# Shaping a nanobody against a methionine transporter subunit

The target comes from the ATP-binding subunit of a gammaproteobacterial DL-methionine transporter. Its binding site combines a short helix, part of a β-sheet and nearby loops.

Target sequence: MDLSIPEDYQVRLQPTRVAGSYPLVRLEFTGATVDAPLMTQIARKYNIDVSILSSDLDYAGGVKFGMMVAEIFGNADDDEAAIRYLRENNVKVEVLGYVL

Starting binder, a nanobody of 118 residues: QVQLVETGGGLVQPGGSLKLSCAASGSISSFFRMGWYRQAPGKQRELVATMNNDGTIYSEDSVKGRFTISRDNAKNTVYLQMNSLKPEDTAVYYCNAVRRGIYYESYWGQGTQVTVSS

Here is the predicted structure of the unmutated complex.
């Protein structure tokens, strides 16, 4: 089940990264996702902020699973590194676009 | 609740100039980003130009070199200077402001009509 994106965000969403925009990402946490505090890790490792628009997460049997839609606030290199780190830790990451 | 009011629209001949203003009911220094969008009849609303609070500016290629976004924090106003206007610039122009807080909030004005025709 996909989390909806508010209409306001859809109007401001650009297909490519333009000056002053930030990636809007859909994250999926699964049973394969590494059990670690990934969101705080990327903030510390890559000097980025994260704003969570919506989430539908559950925690059962020591495993976090579900979906999150978030905006990542860093420079282009840091944002890309943070996304790569999440993928390396088995978070499914889809870049929905770049929000102005 | 923030209110944005656009002014400065009107009828202008091709090649003319127009300056739009967007007055905010609160301090614009609290907004992370302000910008201008436009919507022509039968089309989707599209980005024109934005300015972040750090001064970063983006303008669409179709208006680059002709339109300039600026702000005056003392007047709580953001501007769009439009030069070398073309008929394809005809649209309703909307001001947008984004505030960073506990979560992001976005505000839109009611729009101001710009018509470029001879």
């Amino acid at each position: 089940m996909d989390l909806s994106i508010p209409e306001d965000y859809q109007v401001r969403l650009q297909p490519t990264r333009v000056a002053g925009s930030y990636p809007l990402v859909r994250l999926e946490f699964t049973g394969a996702t590494v059990d670690a505090p990934l969101m705080t890790q990327i903030a510390r490792k890559y000097n980025i902020d994260v704003s969570i628009l919506s989430s539908d997460l559950d925690y059962a049997g020591g495993v976090k699973f579900g979906m999150m839609v978030a905006e990542i606030f860093g420079n282009a290199d840091d944002d890309e590194a943070a996304i790569r780190y999440l993928r390396e830790n088995n978070v499914k990451v889809e870049v929905l676009g770049y929000v102005l | 609740q923030v209110q944005l009011v656009e002014t400065g629209g009107g009828l202008v001949q091709p090649g003319g100039s127009l300056k739009l203003s967007c007055a905010a009911s609160g301090s614009i220094s609290s907004f992370f980003r302000m910008g201008w969008y436009r919507q022509a009849p039968g089309k989707q609303r599209e980005l024109v130009a934005t300015m972040n609070n750090d001064g970063t500016i983006y303008s669409e290629d179709s208006v680059k070199g002709r339109f300039t976004i600026s702000r005056d924090n003392a007047k709580n106003t953001v501007y769009l200077q439009m030069n070398s206007l073309k008929p394809e610039d005809t649209a309703v122009y909307y001001c947008n402001a984004v505030r960073r807080g506990i979560y992001y909030e976005s505000y839109w004005g009611q729009g101001t009509q710009v018509t470029v025709s001879s």

Numbering runs sequentially along each chain, without an antibody scheme. The target's helix supplies E7, D8, Y9, V11 and R12. Its strands supply Y22, D49 through L53, E71, F73 and V99, and its loops add P6, G20 and L100.

Every structure and outcome here is computed, and none is a laboratory measurement. Each step mutates the working design, meaning the best so far, and only improvements carry forward.

## CDR1, CDR2 and the target's C-terminus

How well does the nanobody bind after T50->L + T56->V? Better than before, the prediction says, and this becomes the working design.

Both positions lie in CDR2. The binder's T50 rests against target L100, and the longer leucine also reaches target R12. At binder position 56, valine gives up threonine's contact with target A19. Elsewhere, binder R33, Y37 and G101 gain hydrogen bonds while some peripheral packing disappears. Fuller nonpolar contact at position 50 is a plausible cause, but the mutations arrive together, so neither can claim the credit.

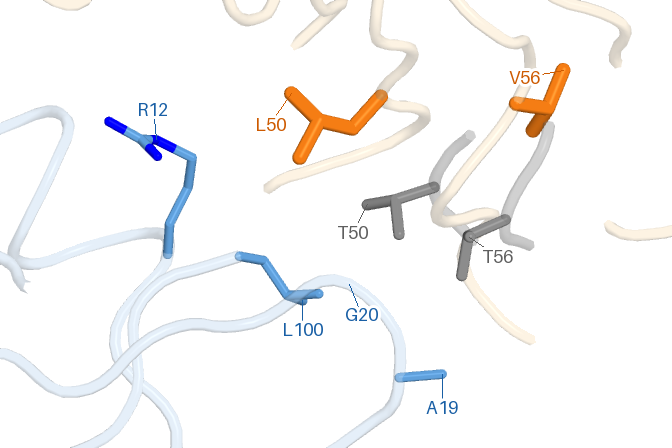
T50->L + T56->V beside target R12, A19, G20 and L100, with old side chains in gray, new ones in orange and target residues in blue. Dashes in these pictures mark polar contacts in a single prediction; some don't hold up in repeat predictions, and the text doesn't count them.

Would switching to R33->F improve the binder? No, it is a large predicted setback.

This CDR1 arginine forms a salt bridge with target E71, hydrogen-bonds to the backbone of target V99 and L100, and lies against Y22 and L100. With phenylalanine, the nanobody cannot be placed reliably. The ring has neither charge nor hydrogen-bond donors, which probably leaves those polar partners unsatisfied.

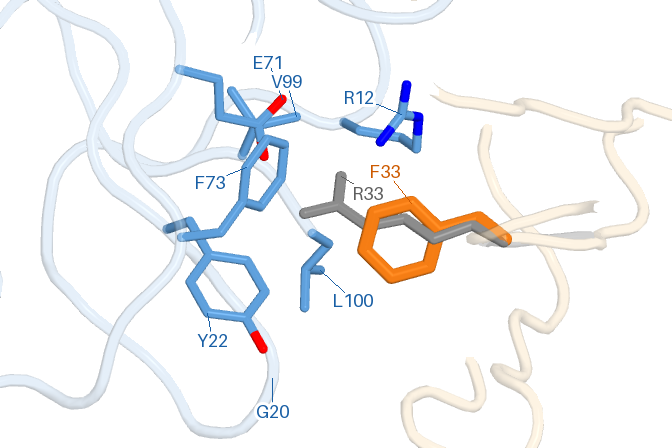
R33->F laid onto the earlier design's pose, near target Y22, E71, V99 and L100.

## CDR3 along the target's strand

What happens to predicted affinity with G101->M + Y104->E? It falls steeply, and the pair is dropped.

In the working design, the backbone of CDR3's G101 hydrogen-bonds to target S51. Binder Y104 pairs its backbone with target I52, touches P6, Y9 and L53, and hydrogen-bonds to D8. The variant has no dependable binding geometry. Methionine may crowd a turn that suits glycine, or glutamate may bury a charge against a largely nonpolar patch.

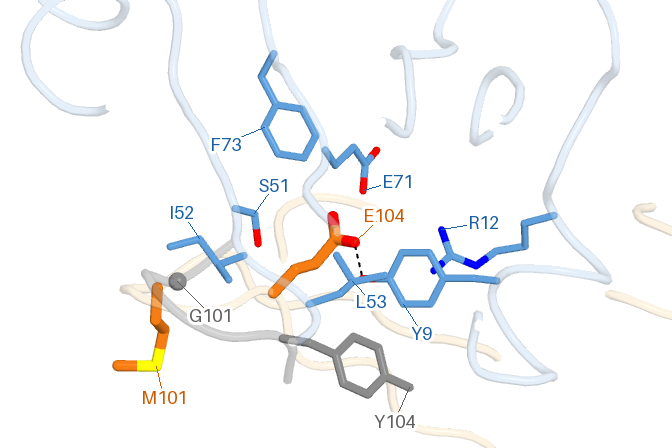
G101->M + Y104->E with target Y9, S51, I52, L53 and F73.

A colleague expects I57->P + R100->N to alter binding: does it? Yes, predicted binding is far weaker.

Binder R100, in CDR3, makes a salt bridge with target D49 and leans on F73, while CDR2's I57 only grazes target G20. No convincing complex emerges after the change. Shortening and neutralizing the arginine could be responsible, as could a proline distorting the nanobody's backbone.

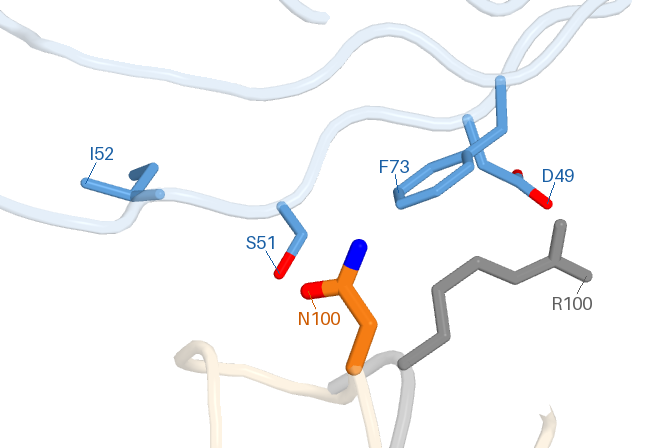
R100->N overlaid on the earlier design's pose, beside target D49, S51, I52 and F73.

Does I102->Y make a better, worse or equivalent binder? An equivalent one, as modelled, so isoleucine stays.

Either residue at this CDR3 position hydrogen-bonds to target I52, backbone to backbone. Tyrosine adds some packing against that same residue without a clear benefit, suggesting that the main chain does the important work here.

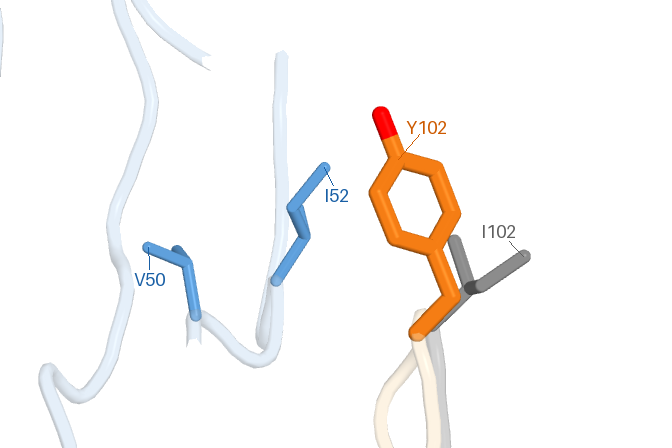
I102->Y next to target V50 and I52.

## Between the helix and the sheet

Is V98->N better, worse or a tie? Far better in the prediction, and it joins the working design.

Valine at this CDR3 position only brushes target D8, Y9 and R12. Asparagine hydrogen-bonds to both D8 and R12. Its amide can donate to a carboxylate and accept from an arginine, which likely explains the fit. Nearby, binder R33 gains a hydrogen bond to target Y9 and binder N96 meets target D8. The gain comes despite binder F32 leaving target Y22 and binder Y104 losing its bond to target D8.

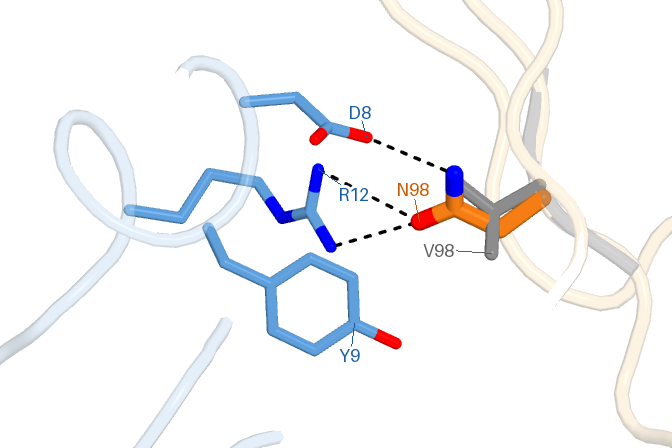
V98->N facing target D8, Y9 and R12.

After N96->I + N98->H, how well does the nanobody bind? It is expected to bind much less well, so both asparagines remain.

These CDR3 residues face the helix, with N96 against target D8 and N98 bridging target D8 and R12. The variant finds no trustworthy position on the target. Isoleucine offers the aspartate no polar partner, and histidine may put its donor and acceptor in unsuitable places, but their effects cannot be separated.

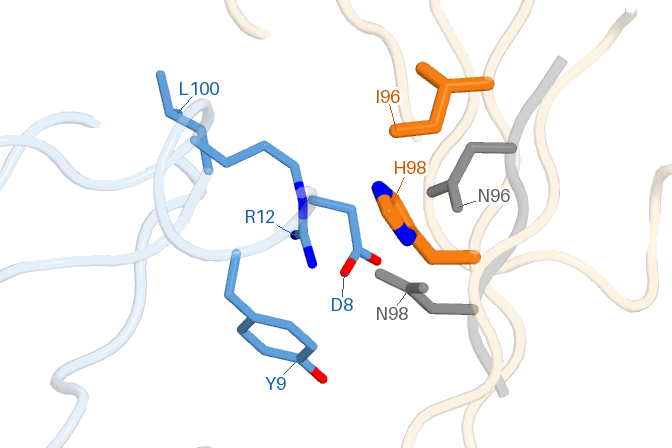
N96->I + N98->H near target D8, Y9, R12 and L100.

Would adopting R33->L + I102->P be an improvement? No, the computed result is a major setback.

The binder's R33 links target Y9, E71 and the C-terminal backbone, and leucine cannot reproduce those polar bonds. Binder I102 pairs with the backbone of target I52, an arrangement that proline, rigid and lacking an amide hydrogen, may disrupt. Either change could explain why the variant's placement is uncertain.

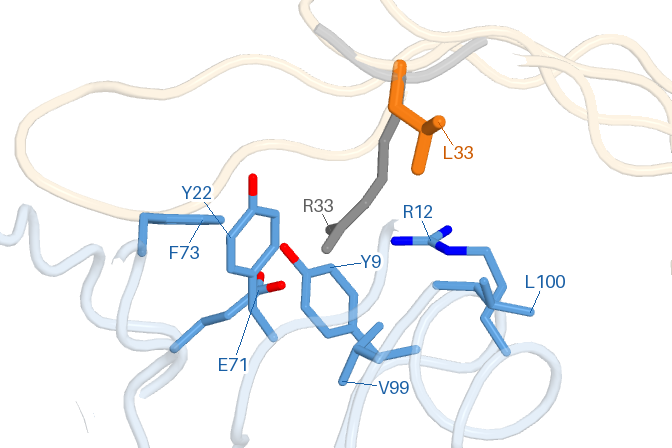
R33->L superimposed on the earlier design's pose, among target Y9, E71, V99 and L100.

How does predicted affinity respond to Y104->I? It rises, and the mutation is carried forward.

Tyrosine at this CDR3 position contacts target P6 and L53. Isoleucine gives up P6 but nestles among target Y9, S51, L53 and F73, keeping the backbone bond to I52. Binder N96 also gains a hydrogen bond to target D8. A compact, branched hydrophobe seems to fit between helix and sheet better than the long aromatic side chain.

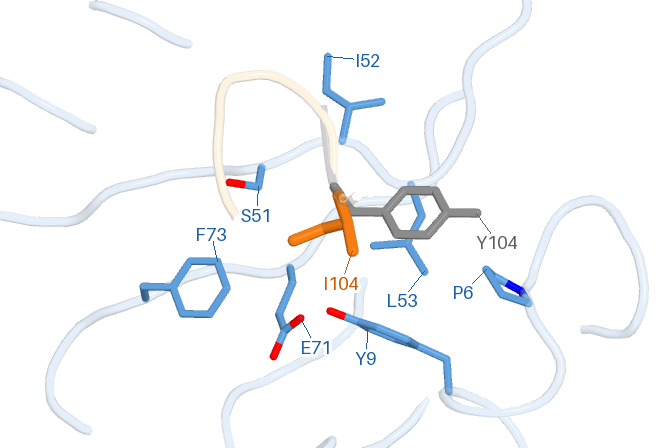
Y104->I with target P6, Y9, S51, I52, L53 and F73.

If a colleague thinks R100->Y changes binding, does the prediction agree? No, predicted binding is comparable, and arginine is retained.

The binder's salt bridge to target D49 becomes a hydrogen bond with added packing, and contact with target F73 survives. Tyrosine apparently compensates for the lost charge by offering a polar tip on a broad side chain.

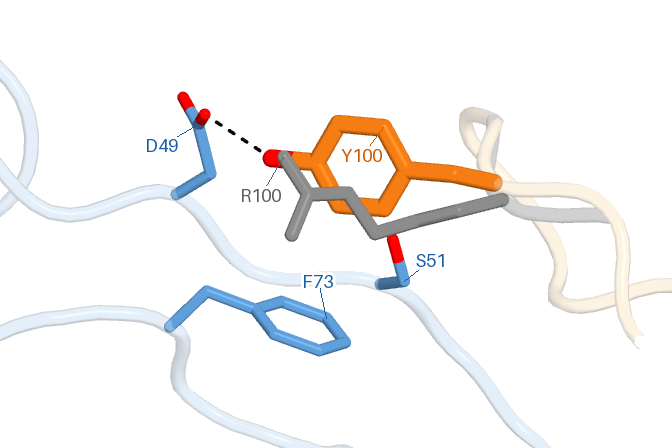
R100->Y beside target D49, S51 and F73.

Is the N98->Y variant a better binder, a worse one or an equivalent? A worse one, by prediction, so N98 stays.

Tyrosine still hydrogen-bonds to target D8 and R12, and it adds packing against Y9 and R12. However, neighboring binder N96 loses both its hydrogen bond and its packing with target D8. The larger ring may make its own contacts at that neighbor's expense.

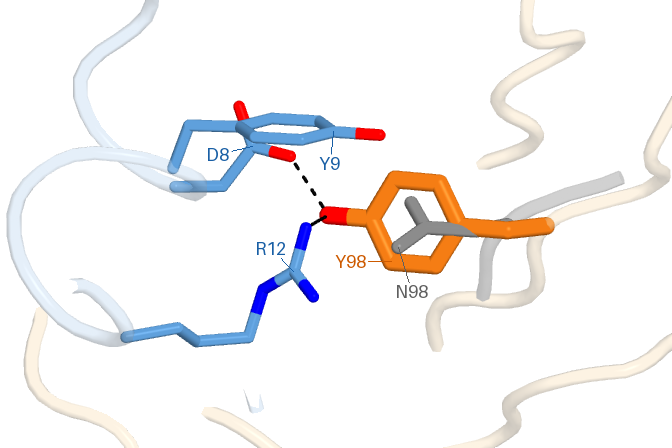
N98->Y against target D8, Y9 and R12.

## CDR1 and the neighboring loops

Better, worse or a tie: where does R33->K land? Predicted binding is far worse.

Lysine keeps the positive charge, still near target R12, and a hydrogen bond to the backbone of target L100. It loses the E71 salt bridge and the bonds to Y9 and V99, and binder F32, N96 and Y103 also shed contacts. Charge alone appears insufficient. Arginine's flat, forked tip can serve partners in several directions that lysine's amine probably cannot span.

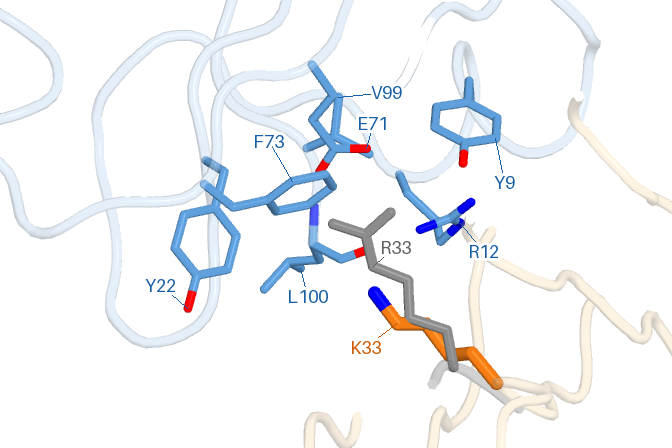
R33->K among target Y9, R12, E71, V99 and L100.

How does binding fare after L50->E + N98->Y? It is predicted to be much weaker, and neither mutation is kept.

Binder L50 had rested against target R12 and L100, and binder N98 had bonded to the helix. Now no credible complex is found. N98->Y alone is a milder loss, so glutamate probably adds damage, perhaps by placing a charge against target L100, even with R12 close by.

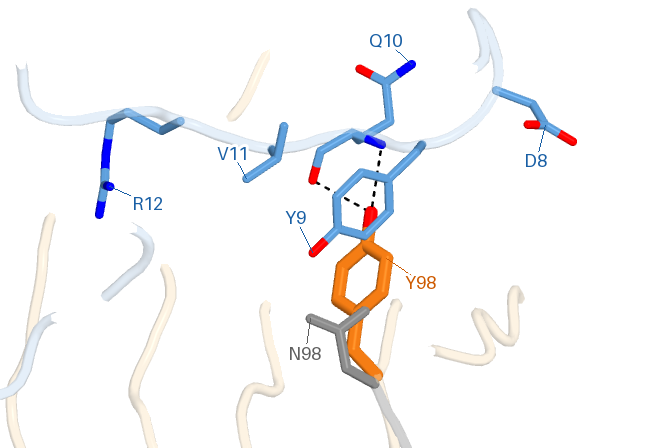
N98->Y from this pair, alongside target D8, Y9, Q10, V11 and R12.

Would trading the working design for R33->Y help? No, it is a severe setback in modelled binding.

In place of arginine's polar network, tyrosine makes only glancing contact with target Y22. The losses spread: binder F32 leaves target F73, binder N96 loses its bond to target D8, and binder R100 loses its salt bridge to target D49. A hydroxyl on the ring does not seem to replace what arginine supplies.

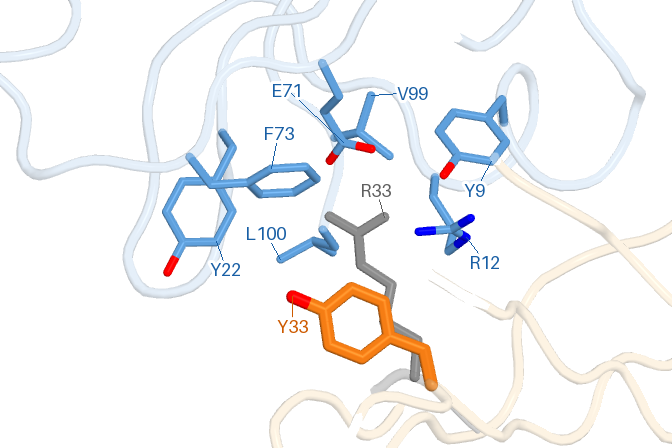
R33->Y near target Y9, Y22, E71, F73 and L100.

What does I102->P + I104->R do to predicted affinity? It drops sharply, and both isoleucines stay.

Each of these binder residues pairs with the backbone of target I52, and I104 also fills the space by target Y9, L53 and F73. The variant cannot be positioned with any certainty. Proline may break the strand pairing, while arginine may force a long, charged group into a mostly hydrophobic space.

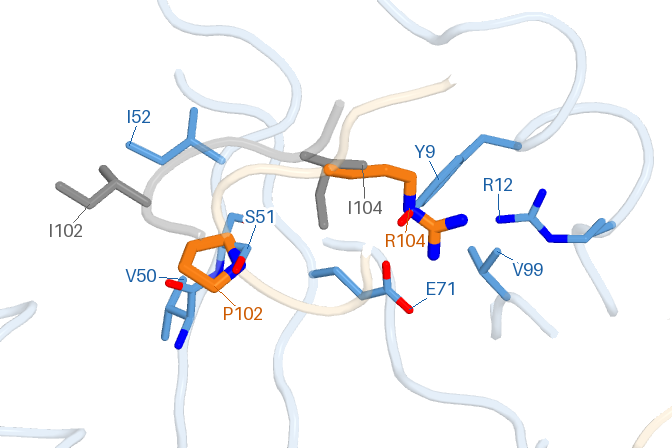
I102->P + I104->R laid onto the earlier design's pose, near target Y9, V50, S51, I52 and E71.

Would a colleague be justified in expecting F32->W + I104->L to affect binding? Yes, computed binding is far poorer.

In CDR1, position 32 trades contact with target F73 for Y22. Binder L104 retains only target Y9, losing the sheet contacts and the backbone bond to I52. Binder R33 gains a bond to the backbone of target G20 but loses its links to Y9, E71 and V99. These modest-looking mutations appear to shift the interface, though either could be the cause.

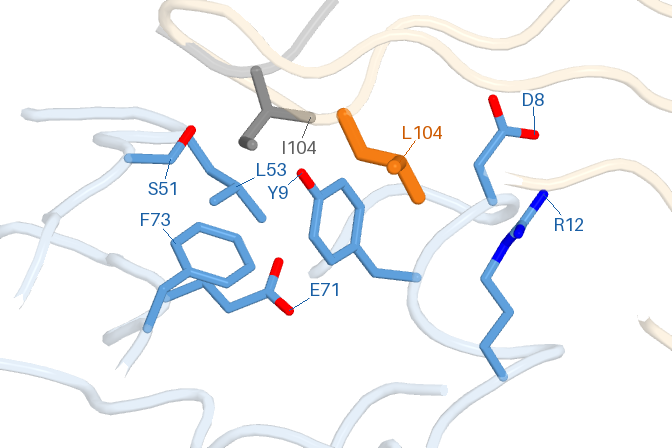
I104->L with target Y9, S51, L53, E71 and F73.

Does R33->A give a better, worse or equivalent binder? A far worse one, according to the prediction, and the working design is unchanged.

Alanine removes the binder's positive charge from beside target R12, but also removes the group that bonds to target Y9, E71, V99 and L100. No reliable bound arrangement remains. Since even a small residue does badly, crowding alone is unlikely to explain this position's sensitivity.

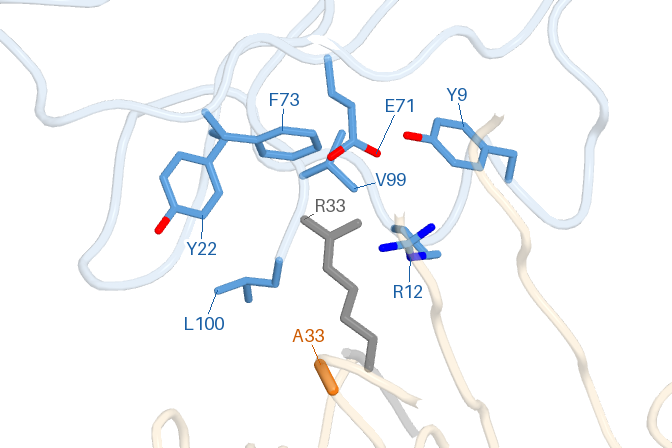
R33->A facing target Y9, R12, E71, V99 and L100.

## What this target wants from a binder

The best design carries T50->L + T56->V + V98->N + Y104->I. It is predicted to bind far better than the starting nanobody, and its interface is modelled with confidence.

Final sequence: QVQLVETGGGLVQPGGSLKLSCAASGSISSFFRMGWYRQAPGKQRELVALMNNDGVIYSEDSVKGRFTISRDNAKNTVYLQMNSLKPEDTAVYYCNANRRGIYIESYWGQGTQVTVSS

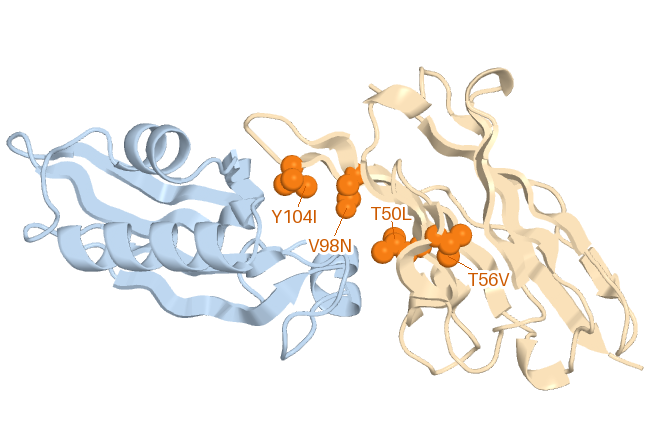
The final complex, with the target in pale blue, the binder in pale orange and side chains that differ from the start as orange spheres.

The predictions favor arginine at binder position 33, tying together target Y9, E71 and the C-terminal backbone. Facing the target's helix, they favor small amides, with binder N98 bridging D8 and R12 and binder N96 also engaging D8.

Along the sheet, they favor a CDR3 backbone that pairs with target I52, and isoleucine at binder position 104 against target Y9, L53 and F73. Leucine at binder position 50 appears to suit target R12 and L100, although its gain is shared with T56->V. There is some latitude at binder positions 100 and 102, where tyrosine does about as well.

The predictions argue against replacing binder R33, even with lysine, or putting a bulky ring at position 98. With less certainty, because the mutations come in pairs, they also disfavor proline at 102, charges at 50 or 104, and tryptophan at 32 combined with leucine at 104.